User: How does a small helical protein grip a surface where nonpolar side chains lie among charged residues and exposed backbone? The target is Hcp, the type VI secretion system tube protein from Massilia, and the design is an 81-residue minibinder.

Target sequence: MAAMMFMKVTGVTGEATDDKHKDWSDIKSFSWGASQPGGMVVGGGAGRASFNDLQVVAFMDKATPALIKHCASGLRLGSVIVHVCKSTGTKKEFCVVTLEDVLVTSAQIVGVDPQDTLERLVMNYGFQAAKVRQAYTDKQGNGASSPMGWNITDNIEM

Starting binder: SSARRRRIQALLRQLEEAKKRVKAINAEVRRKFRERLRALRESPEATGEDIEALKRLARQAERKYDHYFEIFADVERLLRQ

Expert: It has to cover the nonpolar parts while offering partners to the polar groups it shields from water. The binder's first helix runs from target A72 and S73 to the strand bearing I109 and V112. Its second helix lies across target M60, P65, I68 and L121, with the acidic E15 alongside. Every structure and effect on binding discussed here is computed, not measured. Each candidate is compared with the incumbent, the best design so far.

User: What does R7M do in the binder's first helix?

Expert: It scores about level with the starting design, which stays the incumbent. Arginine hydrogen-bonds to the backbone of target A72, whereas methionine rests against that residue. One modest contact seems to stand in for another.

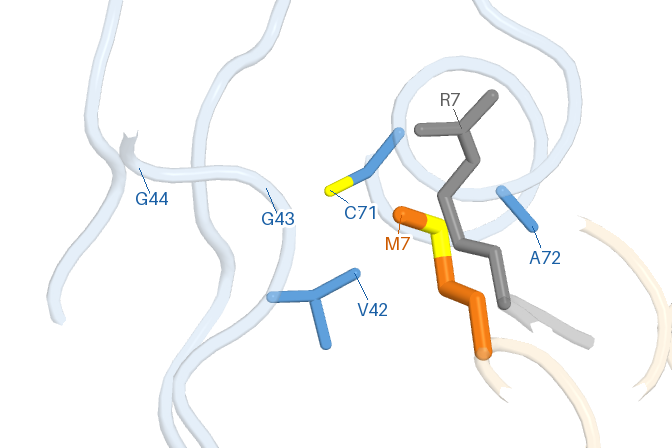
R7M near target C71 and A72, with the old side chain gray, the new one orange and target residues blue. Only one of the repeated predictions is pictured each time, with dashes for its possible hydrogen bonds; only those that persist from model to model count as bonds in the text.

User: How about I8A in the first helix with K64R in the second?

Expert: The pair scores above the incumbent and is carried forward. Binder position 8 only grazes target A72 with either side chain. At 64, lysine's salt bridge to target E15 gives way to an arginine that hydrogen-bonds to the backbone of target L118 and lies against L118 and R120. Binder R7 also gains a hydrogen bond to the backbone of target S73. Arginine's longer reach may help, but neither substitution is tested alone.

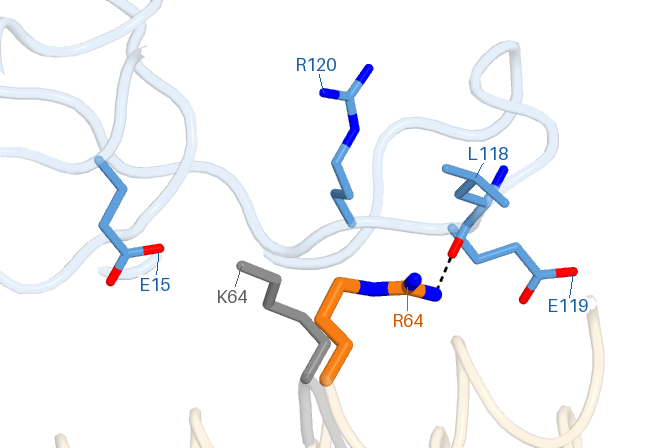
K64R with target E15, L118, E119 and R120.

User: And Y68R, in the second helix?

Expert: This candidate scores far below the incumbent and is dropped. The tyrosine nestles against target M60, R120 and L121 and hydrogen-bonds to the L121 backbone. With arginine, the binder has no reliably predicted placement, so new contacts cannot be described. A flexible, charged chain is probably a poor replacement for a flat ring on this largely nonpolar patch.

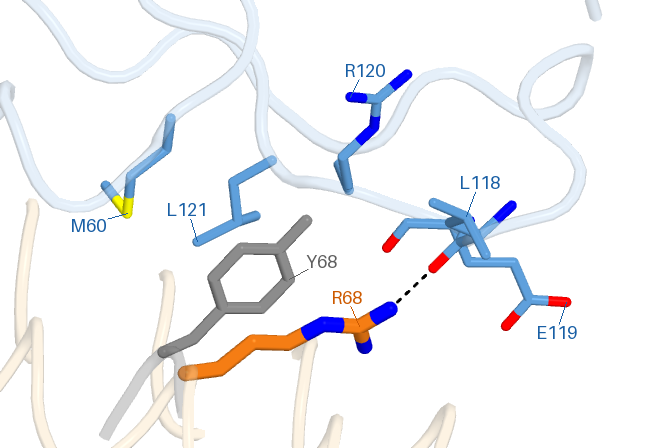
Y68R with target M60, L118, E119, R120 and L121.

User: What happens a turn further along, with I71V?

Expert: It scores below the incumbent, so I71 stays. Isoleucine spans target M60, D61, T64 and P65, while valine reaches only P65. Both are branched and nonpolar, which suggests that the extra carbon matters for filling the space.

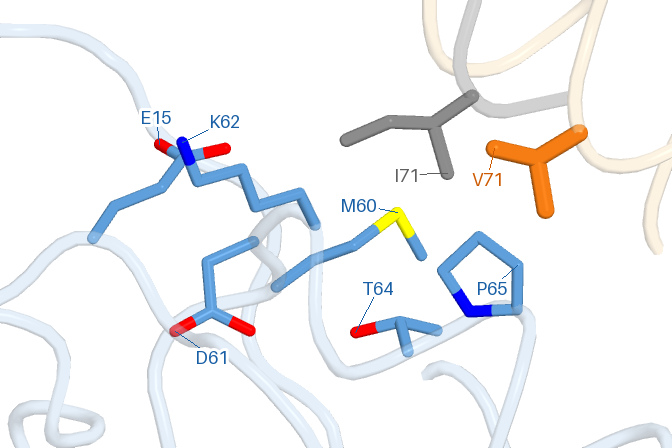
I71V with target M60, D61, T64 and P65.

User: What about R21E in the first helix plus E45D in the binder's loop?

Expert: Together they score much the same as the incumbent, and neither is kept. R21 hydrogen-bonds to the backbone of target I109 and V110, and glutamate holds no lasting contact there. Binder position 45 has none before or after. The contacts do not explain why losing those bonds costs so little.

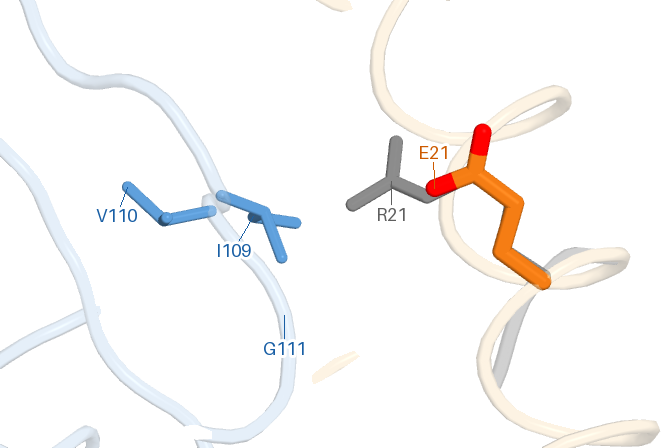
R21E beside target I109, V110 and G111.

User: How does Y68F fare?

Expert: It scores far below the incumbent, and tyrosine remains. Phenylalanine retains the ring that meets target M60, R120 and L121, yet the complex can no longer be modelled with confidence. Only the hydroxyl is removed, so its hydrogen bond to the L121 backbone is the likely missing piece. Such a bond is directional and may fix the ring in place.

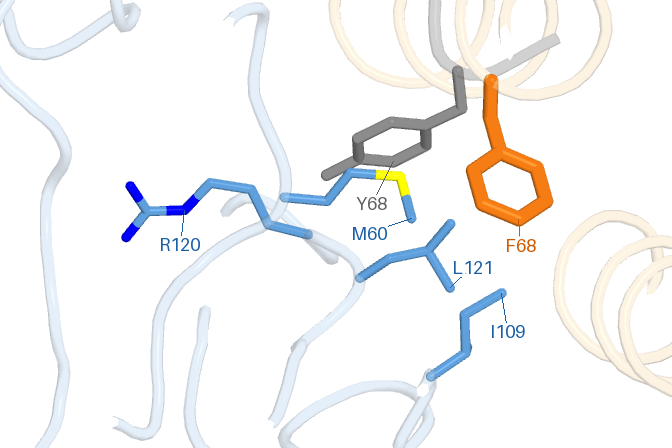
Y68F with target M60, I109, R120 and L121.

User: And R4E, near the start of the first helix?

Expert: That scores above the incumbent and takes its place. Both side chains lean on target S73, and elsewhere the backbone of binder L78 gains a hydrogen bond to target K69. A negative charge may be more comfortable near that lysine, and glutamate generally suits a helix's amino end, though the local contact settles neither idea.

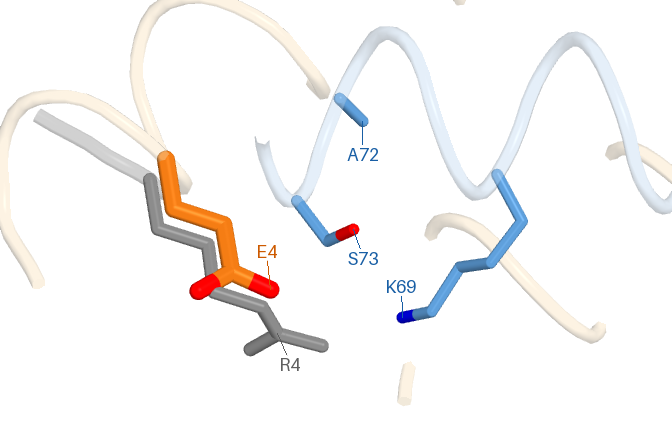
R4E with target K69, A72 and S73.

User: What comes of Q14D and H67I, one in each helix?

Expert: The candidate scores far below the incumbent and is set aside. Q14 hydrogen-bonds to the backbone of target A107 and I109 and touches Q108, while H67 lies against target E15 and hydrogen-bonds to it. Neither replacement keeps a stable contact, and binder I71 parts from target T64. Aspartate and isoleucine side chains lack hydrogen-bond donors, a plausible cause, although the cost cannot be divided between them.

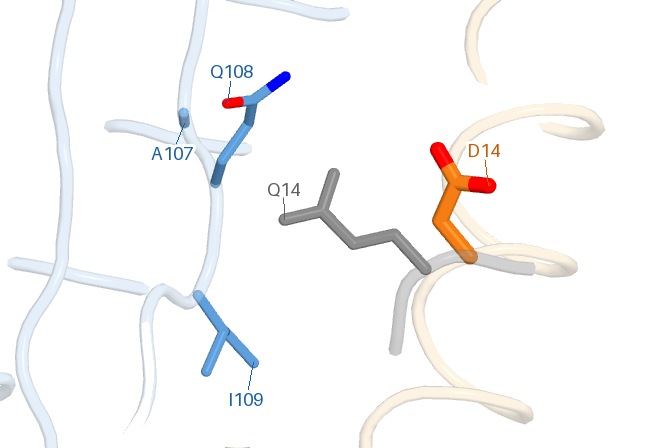
Q14D beside target A107, Q108 and I109.

User: What does I25R do, further down the first helix?

Expert: It scores above the incumbent and is adopted. Isoleucine's nonpolar contact with target V112 is exchanged for a salt bridge to target E119, and binder F72 now reaches target L121. In return, binder R7 and Y65 lose their hydrogen bonds to the backbone of target S73 and E119 respectively, and binder I71 leaves target T64. The charge pair and added packing appear to outweigh those losses.

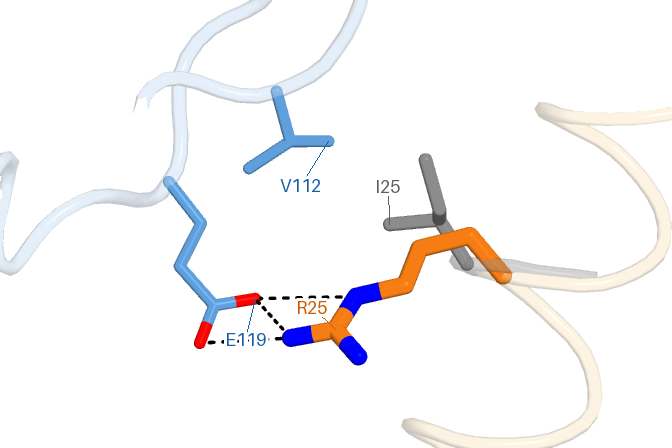
I25R with target V112 and E119.

User: How do Q14M and H67Y do together?

Expert: They score on a par with the incumbent, which is retained. Methionine gives up glutamine's backbone hydrogen bonds but lies along target Q108 and I109. Tyrosine, like histidine, both touches and hydrogen-bonds to target E15, and binder R7 regains its bond to the backbone of target S73. Unlike Q14D with H67I, this pair keeps both positions engaged, which may be why it is tolerated.

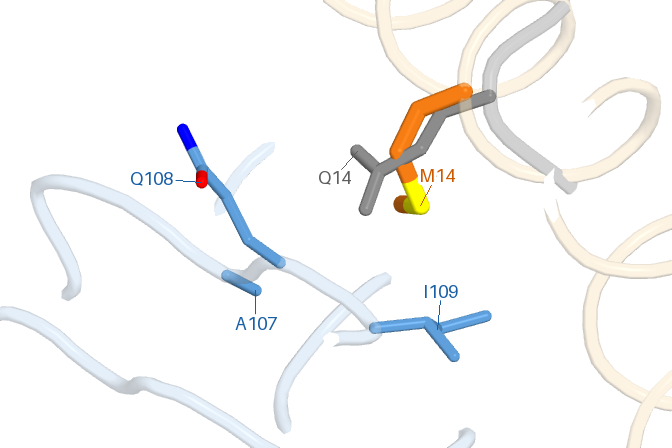
Q14M beside target A107, Q108 and I109.

User: What about L11K in the first helix with Y68L?

Expert: This combination scores far below the incumbent and goes no further. L11 sits against target I68, C71 and A72, and Y68 against target M60, R120 and L121, but the candidate's placement is too uncertain to assign contacts. Lysine brings charge to a nonpolar patch, and leucine lacks tyrosine's ring and hydroxyl. Losing Y68 could be enough by itself, so the effect of L11K remains unknown.

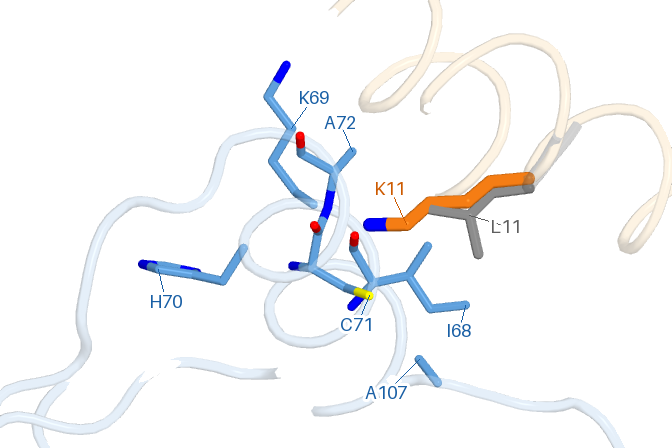
L11K laid onto the incumbent's pose, with target I68, C71 and A72.

User: What does Y68R do in the present incumbent?

Expert: Again it scores far below, and Y68 stays. This time there is a modelled arrangement: arginine hydrogen-bonds to the backbone of target L118 and E119 and still touches L121. It loses tyrosine's contacts with M60 and R120 and the bond to the L121 backbone, while binder L11 slips off target C71. New hydrogen bonds nearby apparently cannot replace the tyrosine's particular fit.

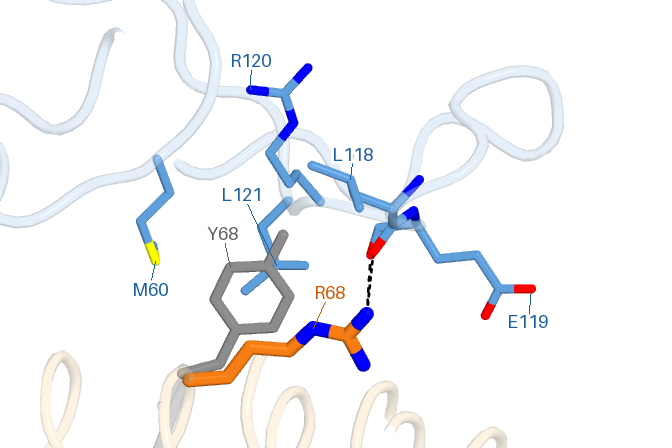
Y68R among target M60, L118, E119, R120 and L121.

User: And H67N on its own?

Expert: Asparagine scores below histidine and is not kept. It preserves the hydrogen bond to target E15 but no longer packs against that residue, and binder F72 loses touch with target L121. The ring's surface therefore seems to contribute something beyond the bond.

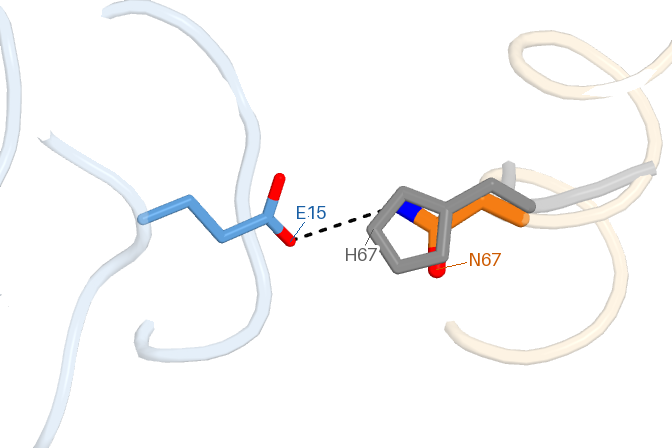
H67N beside target E15.

User: What about H67E?

Expert: With glutamate the design scores far below the incumbent, so histidine stays. A hydrogen-bond partner for target E15 becomes a negative charge close to it, and repulsion is the likely penalty. Binder I71 recovers target T64, but binder L11 and F72 lose target C71 and L121 respectively.

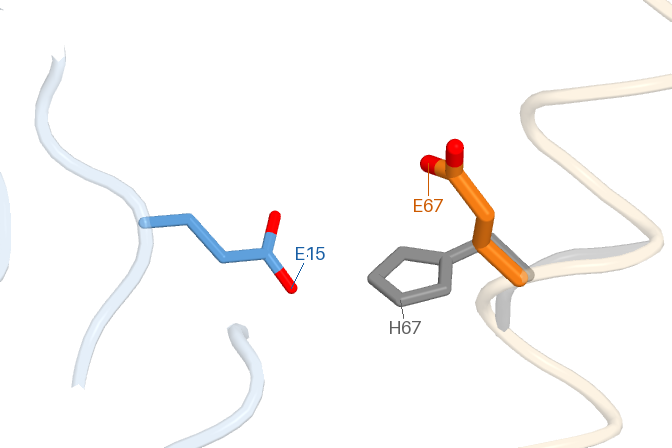
H67E beside target E15.

User: How do V75I and L79A fare, toward the end of the second helix?

Expert: They score far below the incumbent, and both are dropped. Isoleucine touches target P65 and I68 just as valine does, while alanine falls short of leucine's contact with I68. Binder L11 also loses target C71 and A72, and the backbone of binder L78 loses its bond to target K69. Added bulk at 75, a gap at 79, or both may unsettle this end of the interface.

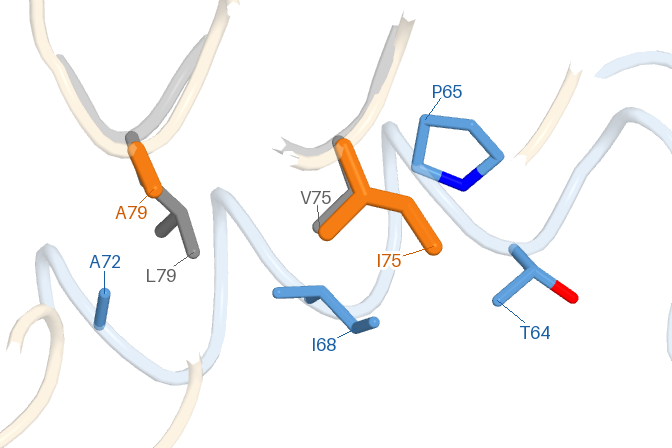
V75I and L79A with target T64, P65, I68 and A72.

User: And L79W?

Expert: The substitution scores far below the incumbent, leaving L79 in place. Leucine touches target I68, and tryptophan reaches both I68 and A72, but binder L11 loses its own contact with I68. The large ring may crowd out its neighbor, so more contact at one position need not improve the whole.

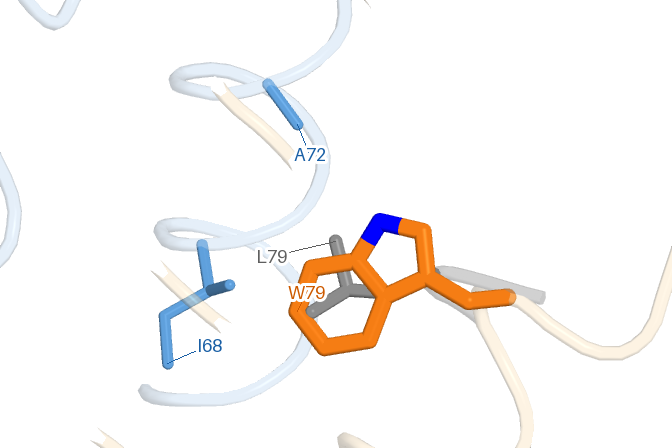
L79W with target I68 and A72.

User: Which design ranks highest overall?

Expert: The one carrying R4E, I8A, I25R and K64R. It scores far above the start, and its interface is predicted with confidence.

Its sequence: SSAERRRAQALLRQLEEAKKRVKARNAEVRRKFRERLRALRESPEATGEDIEALKRLARQAERRYDHYFEIFADVERLLRQ

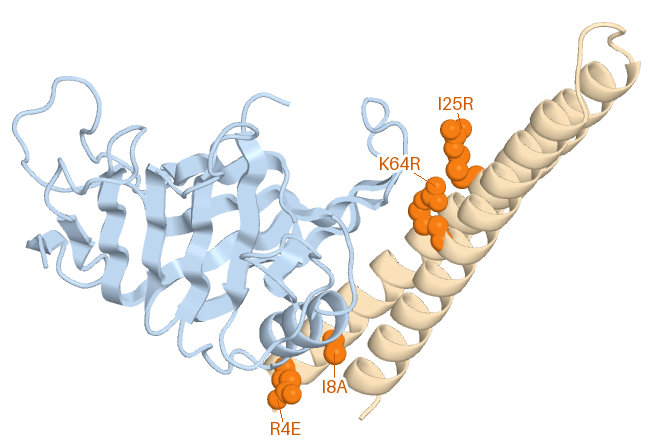
The whole complex, with Hcp pale blue, the binder pale orange and side chains that differ from the start as orange spheres.

User: What does this target want from a binder?

Expert: The predictions favor tyrosine at binder position 68, with its ring against target M60, R120 and L121 and a hydrogen bond to the L121 backbone. Even phenylalanine falls far short. At 67 they favor a ring that can hydrogen-bond to target E15: histidine, or perhaps tyrosine, seen only alongside M14. Binder position 14 appears to need enough length to meet the strand around target Q108.

Nonpolar packing is predicted to work best when closely sized, with binder I71 over target M60 and P65, and binder L11, V75 and L79 around target I68, though 11 and 75 are varied only in pairs. Around these, the predictions favor glutamate at binder position 4, arginine at 25 facing target E119, and arginine at 64 together with alanine at 8. Binder positions 7, 21 and 45 tolerate the substitutions tried.

They disfavor replacing Y68, placing an acid beside target E15, shortening I71, and putting a side chain as bulky as tryptophan at binder position 79.